# Designing a Two-Helix Binder for Thiamine Diphosphokinase

The target is thiamine diphosphokinase from Roseobacteraceae, an enzyme that makes the cofactor thiamine diphosphate. The binder is a 63-residue minibinder.

Target sequence: MIQPIVHAATPVTLLGGADIDAGDLNMCLRLAPMVVAADGGADHALRAGRSPVAVIGDMDSLTEAARTAFAAVLHPVAEQDTTDFEKCLTRIRAPLILAAGFLGGRLDHTLSTLGVLARLRACHVVLVTRDDVCVLLPAGESLWPLAAGLRLGVLPLGAARVSSAGLRWDLNDRAMAPDGLVSSSNAVASDPVRLQVAGPVLLTLPRQAAGVVTDVVLGR

Starting binder sequence: SLVEFYEKQFERYDKSHKKFVKYFKEEGADDETIEALKEEREEYKEEIEGMIEEAKEEEEEEQ

The predicted pose of the binder on its target:
Amino acid sequence: MIQPIVHAATPVTLLGGADIDAGDLNMCLRLAPMVVAADGGADHALRAGRSPVAVIGDMDSLTEAARTAFAAVLHPVAEQDTTDFEKCLTRIRAPLILAAGFLGGRLDHTLSTLGVLARLRACHVVLVTRDDVCVLLPAGESLWPLAAGLRLGVLPLGAARVSSAGLRWDLNDRAMAPDGLVSSSNAVASDPVRLQVAGPVLLTLPRQAAGVVTDVVLGR
Amino acid sequence: SLVEFYEKQFERYDKSHKKFVKYFKEEGADDETIEALKEEREEYKEEIEGMIEEAKEEEEEEQ
């Protein structure tokens, strides 16, 4: 069992090394003020004038400025077969991780981030980009208070079965897979949306839904 | 213990935060920026103190 580096009773903002829009960063910090950085994500904290509680990773992409500024909270992790995202997720214990800077850069990093989410079944991790907020759906039933008209994606990350109520194109016990059925460009038809899920399924929503998504993950 | 974990977590953060404030002062940051950094520290201090109190109560209940 991996020992945690960070243990929090409140939401955590996790910063990665891909580009982060300033508006997204500010939103994440309002929703989850405790900051952790994954290696080069520490430069985002430095530029934003925020002091992370930990910097976790193999430390190969930090600037000297961030290394100097955050020296007391550097936690090198020498695992060779894991990404910095995975190194962080296995070492942060928190009710919610709001992660920015892990998607939208290099495609291989984006795909590996989604793979980690699916492999770890990390339903408490919410990924943020300029346009999207994404979360892995919990197994079984979940209810999502979402306004009618919002765009919505139901995207399998592996073999899955999904049923829904309240979508423009509802799913009725459908087998889904990354190389099979996916439901991109769906929309909310009625509030709330009900989803019944088996297997790893990513829910995608407009970035403006981040508050609702965090509330659902926290059981609010 | 979880109490000792939280105390160590804050101690490392506080050491780093002091250096971070010094870094920003040396870079010429205005008073508003420095005050925002101090507020950040106080908010986190309050949060960690709450987690410590909850951890102490749980230890007492388990006895």
């Amino acid at each position: 069992m991996i020992q945690p580096i960070v243990h929090a009773a409140t939401p955590v903002t996790l910063l990665g090394g891909a580009d982060i829009d300033a508006g997204d960063l500010n939103m994440c910090l309002r929703l989850a003020p405790m900051v952790v950085a994954a290696d080069g994500g520490a430069d985002h904290a430095l530029r934003a004038g925020r002091s992370p509680v930990a910097v976790i990773g193999d430390m190969d992409s930090l600037t000297e400025a961030a290394r100097t500024a955050f020296a007391a909270v550097l936690h090198p992790v020498a695992e060779q077969d894991t990404t910095d995202f995975e190194k962080c997720l296995t070492r942060i214990r928190a009710p919610l991780i709001l992660a920015a800077g892990f998607l939208g850069g290099r495609l291989d990093h984006t795909l590996s981030t989604l793979g980690v989410l699916a492999r770890l079944r990390a339903c408490h991790v919410v990924l943020v980009t300029r346009d999207d907020v994404c979360v892995l759906l919990p197994a079984g039933e979940s209810l999502w208070p979402l306004a009618a008209g919002l765009r919505l994606g139901v995207l399998p990350l592996g073999a899955a079965r999904v049923s829904s109520a309240g979508l423009r194109w509802d799913l009725n016990d459908r087998a889904m897979a990354p190389d099979g059925l996916v439901s991109s460009s769906n929309a909310v038809a009625s509030d709330p949306v009900r989803l019944q899920v088996a297997g790893p399924v990513l829910l995608t929503l407009p970035r403006q839904a981040a508050g609702v998504v965090t509330d659902v993950v926290l059981g609010r | 213990s979880l109490v000792e974990f939280y105390e160590k977590q804050f101690e490392r953060y506080d050491k780093s935060h002091k250096k971070f404030v010094k870094y920003f002062k040396e870079e010429g940051a205005d008073d508003e920026t420095i005050e925002a950094l101090k507020e950040e520290r106080e908010e986190y201090k309050e949060e960690i103190e709450g987690m410590i109190e909850e951890a102490k109560e749980e230890e007492e209940e388990e006895q």

The site on the target is mostly nonpolar. Loop residues I5 to T10 lie at one part of it and G49 to V53 at another, with L46, A69 and F70 from helices, M34 and A72 to V73 from loops, and H75 from a strand. R50 supplies a positive charge, and several loops offer backbone groups for hydrogen bonds.

The binder meets this site with two helices. In helix 1, L2, F5 and Y6 touch target H7, Y13 touches S51 and V53, and F20 reaches L46, R50 and F70. In helix 2, E40 pairs with R50, and E47 bonds to T10.

All structures and outcomes here are computed, with binding judged by a model's interface score and never measured in a laboratory.

## 1. Positions 6 and 12

The first candidate carries two helix 1 mutations: Y to H at position 6 and R to F at position 12. Y6 rests against target H7, while R12 hydrogen-bonds to the backbone of A72.

The candidate scores below the starting design, which remains the best design so far. Neither new side chain is placed confidently. F12 cannot make the hydrogen bond that R12 made, which may contribute, but the two mutations cannot be separated.

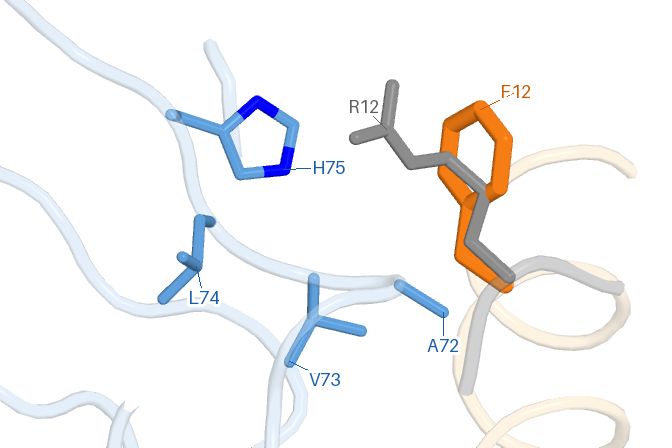
R to F at position 12, near target A72, V73, L74 and H75, with the old side chain gray, the new one orange and the target's residues blue. Each close-up shows one of several predicted models, with close polar atoms joined by dashes; the text goes by what most predictions agree on, which may be fewer bonds.

## 2. Positions 12, 13 and 20

Three helix 1 mutations come together: R to K at position 12, Y to F at 13 and F to N at 20. R12 bonds to the A72 backbone, Y13 covers S51 and V53, and F20 sits among L46, G49, R50, S51 and F70.

The modelled interaction gets weaker, so the best design so far is unchanged. The model gives no reliable placement for any of the three. One likely factor is N20, a small polar side chain replacing a large aromatic one in a largely nonpolar area.

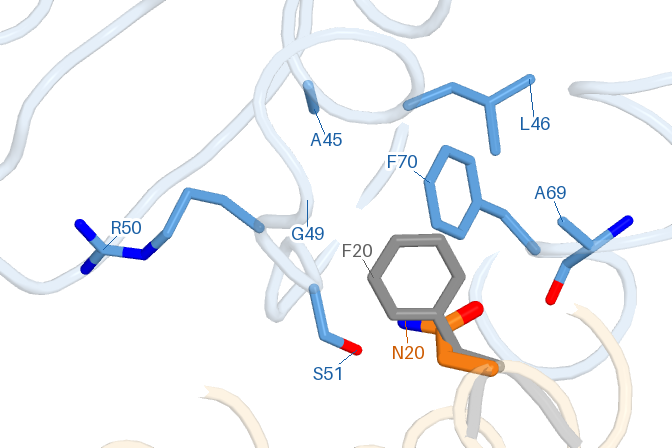
F to N at position 20, laid onto the earlier design's pose, near target L46, R50, S51 and F70.

## 3. Positions 24 and 37

Here F becomes H at position 24, late in helix 1, and L becomes I at position 37, in helix 2. F24 lies against target G49, which L37 only grazes.

This candidate is predicted to bind more tightly and becomes the best design so far, carrying H24 and I37 forward. The contacts do not explain the gain: H24 touches L46 and G49 only lightly, and I37 makes the same slight contact as before.

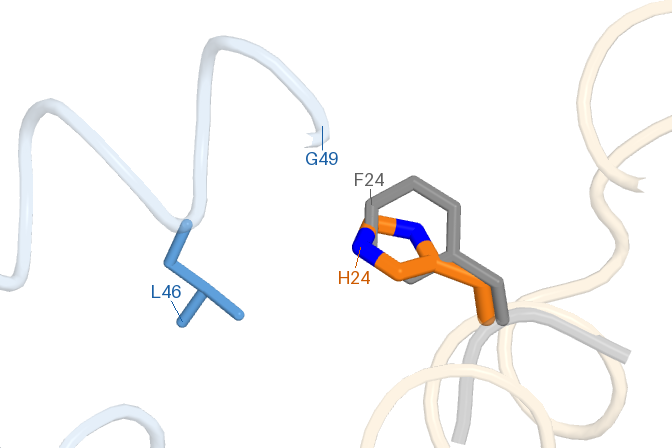
F to H at position 24, beside target L46 and G49.

## 4. Positions 2 and 13

Two helix 1 residues change: L to S at position 2 and Y to T at position 13. L2 contacts target H7, and Y13 contacts S51 and V53.

The result is inferior by a large margin, and both mutations are dropped. Neither replacement has a dependable modelled position. Both are much smaller than the residues they replace, so lost contact area is a plausible cause.

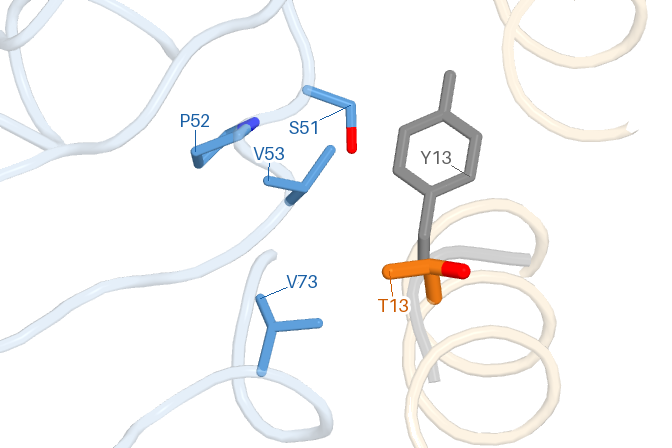
Y to T at position 13, near target S51, P52, V53 and V73.

## 5. Position 13

This candidate has a single mutation, Y to N at position 13. The tyrosine still lies against S51 and V53.

The predicted interaction is again far weaker, and Y13 stays. Because nothing else changes, this loss belongs to position 13. N13 has no confident placement; it is smaller than tyrosine and lacks its aromatic ring, which probably leaves V53 poorly covered.

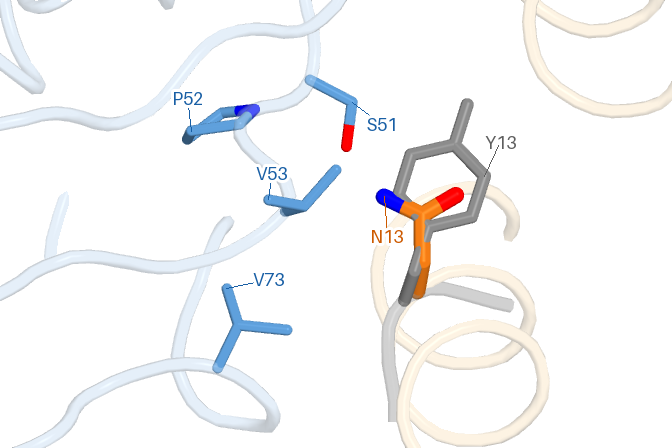
Y to N at position 13, near target S51, P52, V53 and V73.

## 6. Position 40

Another single mutation follows: E to Q at position 40 in helix 2. E40 forms a salt bridge with target R50, touches R50 and S51, and hydrogen-bonds to the S51 backbone.

The candidate scores above its parent, and Q40 is carried forward. Q40 bonds to the backbones of G49 and S51 and still touches R50, while R12 gains contact with H75. The extra backbone bond may compensate for the lost salt bridge, though that is only an inference.

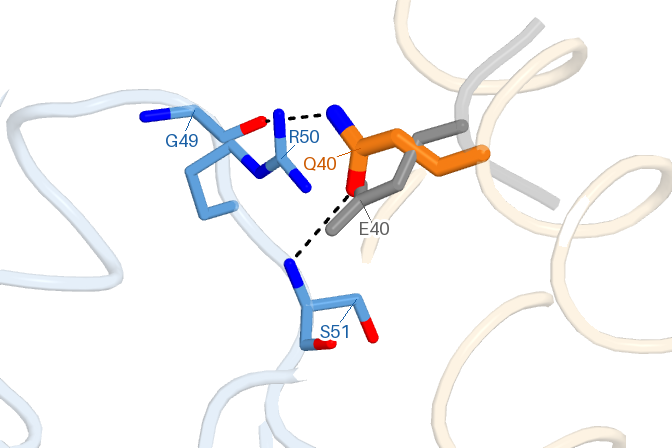
E to Q at position 40, near target G49, R50 and S51.

## 7. Positions 19 and 40

K becomes L at position 19 in helix 1, and Q returns to E at position 40. K19 only brushes T68, A69 and A71; Q40 bonds to the G49 and S51 backbones and touches R50.

The score hardly moves, so the best design so far keeps K19 and Q40. L19 remains at the fringe, now also grazing A72, while E40 regains its salt bridge with R50. That restored charge pairing may offset the lost bond to G49.

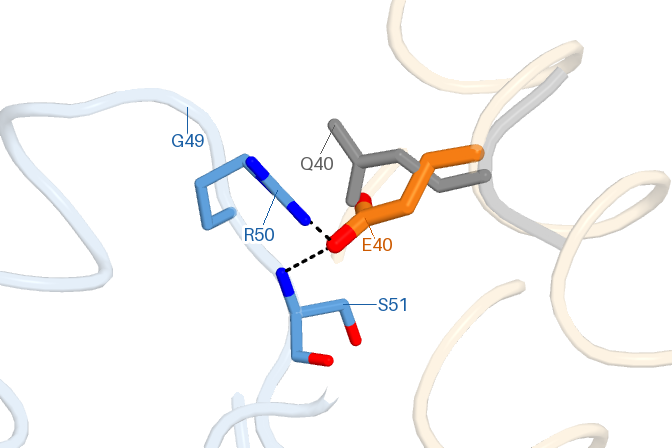
Q to E at position 40, near target G49, R50 and S51.

## 8. Positions 13, 20 and 24

Three helix 1 mutations are combined: Y to K at position 13, F to Y at 20 and H to I at 24. Y13 covers S51 and V53, F20 fills the area around L46 and F70, and H24 lightly touches L46 and G49.

By the score, this candidate is vastly inferior, and nothing is kept. None of the new side chains is confidently placed. K13 puts a charge where an aromatic ring met V53, a likely contributor, but the three effects remain tangled.

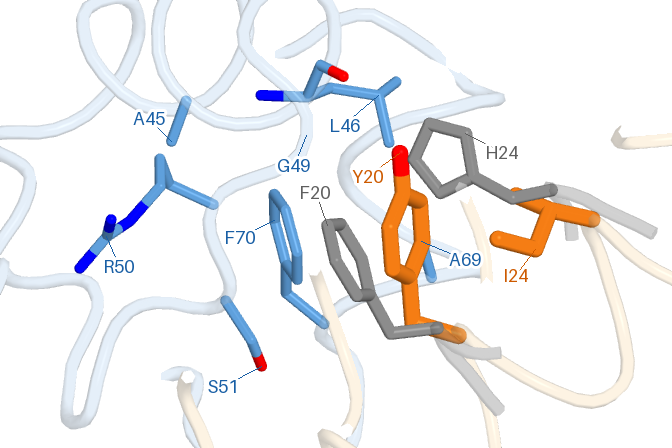
F to Y at position 20 and H to I at position 24, laid onto the earlier design's pose, near target L46, G49, R50 and F70.

## 9. Positions 23, 40 and 47

This candidate changes Y to P at position 23 in helix 1, with Q to M at 40 and E to Q at 47 in helix 2. Y23 contacts L46 and A65, Q40 bonds to the G49 and S51 backbones, and E47 bonds to T10.

It is predicted to bind much more weakly, and the parent design stands. The model is unsure of all three new side chains. Proline commonly disrupts helices, so P23 is a reasonable suspect, but not a proven one.

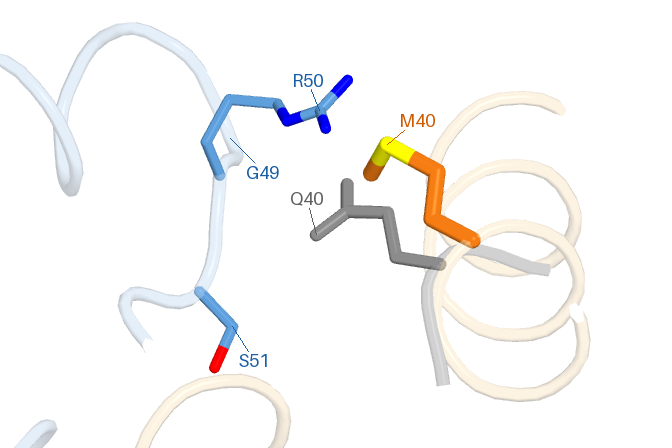
Q to M at position 40, laid onto the earlier design's pose, near target G49, R50 and S51.

## 10. Positions 2, 5 and 9

Near the start of helix 1, L becomes R at position 2, F becomes M at 5 and Q becomes L at 9. L2 touches H7, F5 spans P4 to H7, and Q9 hydrogen-bonds to the H7 backbone.

The modelled interaction weakens greatly, leaving the best design so far in place. R2 still touches H7, but M5 now reaches only H7, and L9 trades its hydrogen bond for contact with V53. Y6 bonds to the H7 backbone instead of its side chain, and R12 loses H75. Losing the aromatic contacts of F5 may matter most, though the trial cannot isolate it.

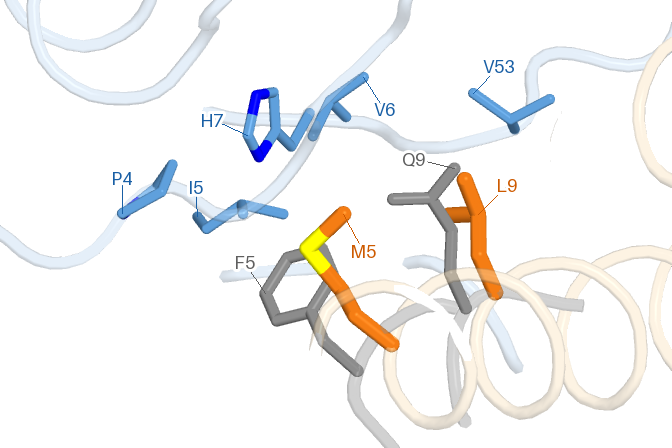
F to M at position 5 and Q to L at position 9, near target P4, I5, V6, H7 and V53.

## 11. Positions 20 and 47

The mutations are F to Y at position 20 and E to V at position 47. F20 contacts L46, G49, R50, S51 and F70; E47 hydrogen-bonds to T10.

The candidate ranks below its parent and is set aside. Y20 keeps all the old contacts and adds bonds to the backbones of A45, G49 and R50, so its contacts give no reason for the loss. V47 only skims T10 and M34, and being nonpolar it cannot replace the bond to T10, a possible cause.

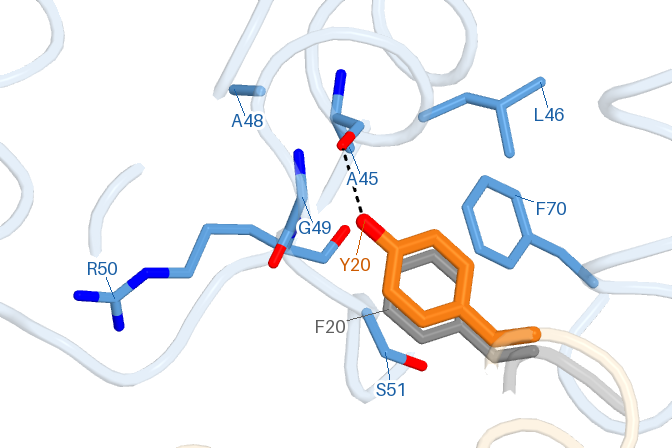
F to Y at position 20, near target A45, L46, G49, R50 and F70.

## 12. Positions 2 and 47

L becomes M at position 2, and E becomes Y at position 47. L2 rests on H7, while E47 bonds to T10.

This candidate is superior by a wide margin, and M2 and Y47 join the best design so far. M2 still contacts H7. Y47 bonds to the A9 backbone and lies against M34, a pairing that suits a large aromatic residue. K19 gains A69, while F5 loses P4, Q9 its bond to H7 and R12 its contact with H75. Y47 shows the larger change in contacts, but the gain belongs to the pair.

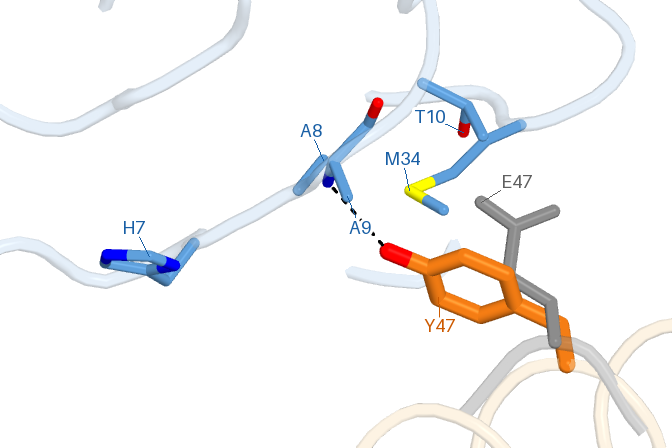
E to Y at position 47, near target H7, A8, A9, T10 and M34.

## 13. Positions 5, 16 and 20

Three helix 1 mutations arrive together: F to Y at position 5, S to A at 16 and F to L at 20. F5 touches I5, V6 and H7; S16 bonds to the A69 backbone and touches V73; F20 holds its contacts from L46 to F70.

The predicted interaction gets stronger, and all three are carried forward. Y5 bonds to the backbones of I5 and H7, A16 meets F70 and V73, and L20 keeps every contact of F20. Tyrosine's hydroxyl, absent from phenylalanine, may help at position 5, but credit stays shared. Elsewhere, Q9 now bonds to the V53 backbone.

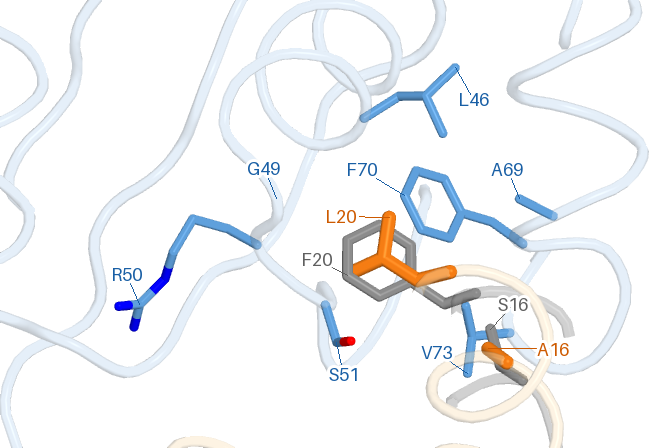
F to L at position 20 and S to A at position 16, near target L46, R50, A69, F70 and V73.

## 14. Position 40

Q to E at position 40 is now tried alone. Q40 bonds to the backbones of G49 and S51 and touches R50.

The score is essentially level, so Q40 remains. E40 keeps its contact with R50 but shows neither backbone bond. Opposite charges attract, which may balance those losses; in this design, at least, the two residues look interchangeable.

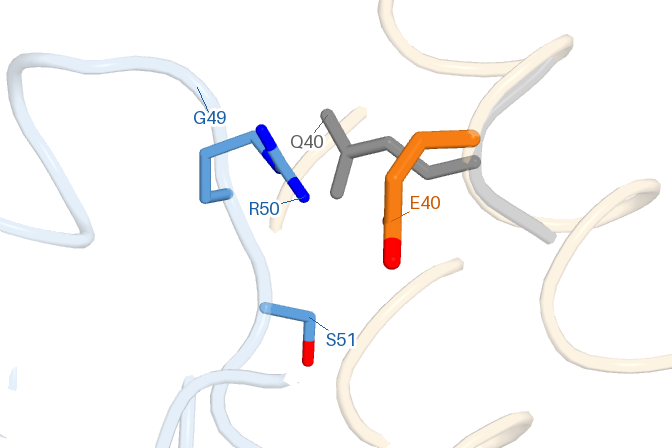
Q to E at position 40, near target G49, R50 and S51.

## 15. Positions 5 and 16

In helix 1, Y becomes R at position 5 and A becomes E at position 16. Y5 bonds to the I5 and H7 backbones and touches H7, while A16 nestles against F70 and V73.

The candidate falls far below the best design so far, which stays as it was. Neither new side chain is modelled with confidence. E16 would bring a larger, charged group to nonpolar F70 and V73, a probable problem, though R5 may share the blame.

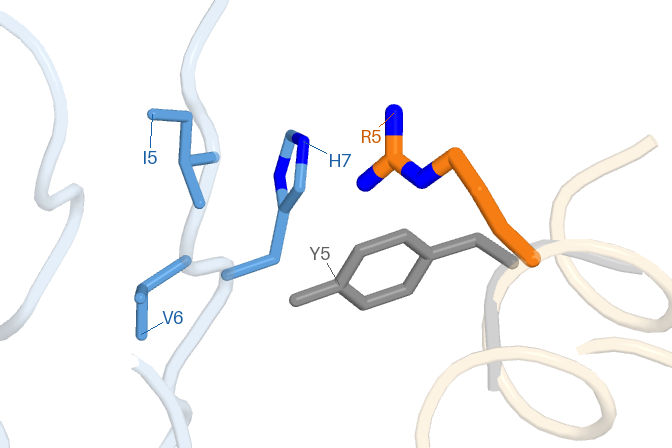
Y to R at position 5, laid onto the earlier design's pose, near target I5, V6 and H7.

## 16. Positions 16, 19 and 23

Three helix 1 mutations are joined: A to S at position 16, K to Y at 19 and Y to F at 23. A16 touches F70 and V73, K19 touches A69, and Y23 touches L46.

There is no meaningful change in the score, and the parent is retained. S16 bonds to the A69 backbone and keeps V73 but loses F70; Y19 and F23 keep their predecessors' contacts. Serine is nearly as small as alanine, which may explain why position 16 accepts it.

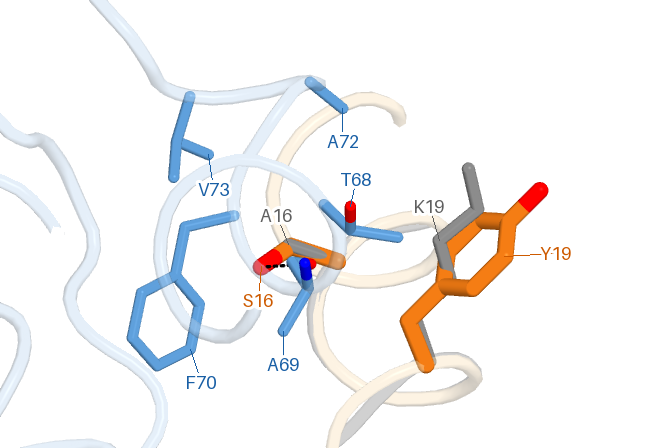
A to S at position 16 and K to Y at position 19, near target T68, A69, F70, A72 and V73.

## The best design overall

The candidate from section 13 finishes as the best design, and it is predicted to bind far more tightly than the starting one. It differs from the start by M2, Y5, A16, L20, H24, I37, Q40 and Y47.

Final binder sequence: SMVEYYEKQFERYDKAHKKLVKYHKEEGADDETIEAIKEQREEYKEYIEGMIEEAKEEEEEEQ

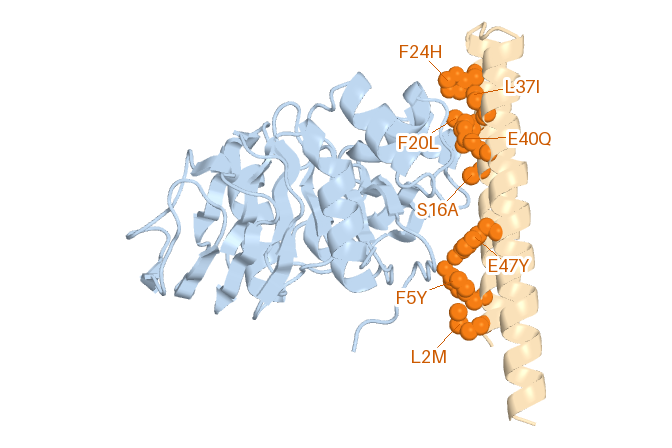
The whole final complex, with the target pale blue, the binder pale orange and the side chains that differ from the start shown as orange spheres.

## What this target wants from a binder

The clearest lesson is at position 13. The predictions favor tyrosine against S51 and V53: asparagine alone costs a great deal, and threonine, lysine and phenylalanine all appear in losing combinations.

At position 20, the predictions favor a large nonpolar residue, leucine or phenylalanine, among L46, R50 and F70. Asparagine and tyrosine appear only in losing combinations. Position 47 seems to suit tyrosine, which reaches A9, T10 and M34, although it arrived alongside M2.

Near H7, the favored choices are leucine or methionine at position 2 and an aromatic residue at position 5. Serine or arginine at 2, and methionine or arginine at 5, occur only in losing groups. Position 16 should stay small, as alanine or serine, since glutamate appears in a large loss. Position 23 accepts tyrosine or phenylalanine; proline is best avoided in the helix.

Position 40 wants a polar partner for R50 and the nearby backbone. Glutamine once beat glutamate, but later reversals made little difference, so the preference is weak. Position 19 is tolerant, with lysine, leucine and tyrosine scoring alike in the combinations tried.

Overall, the predictions favor aromatic and nonpolar side chains over the nonpolar patches, with polar groups where they can reach exposed backbone or R50. They warn against shrinking Y13 or placing charge against V53, F70 and V73.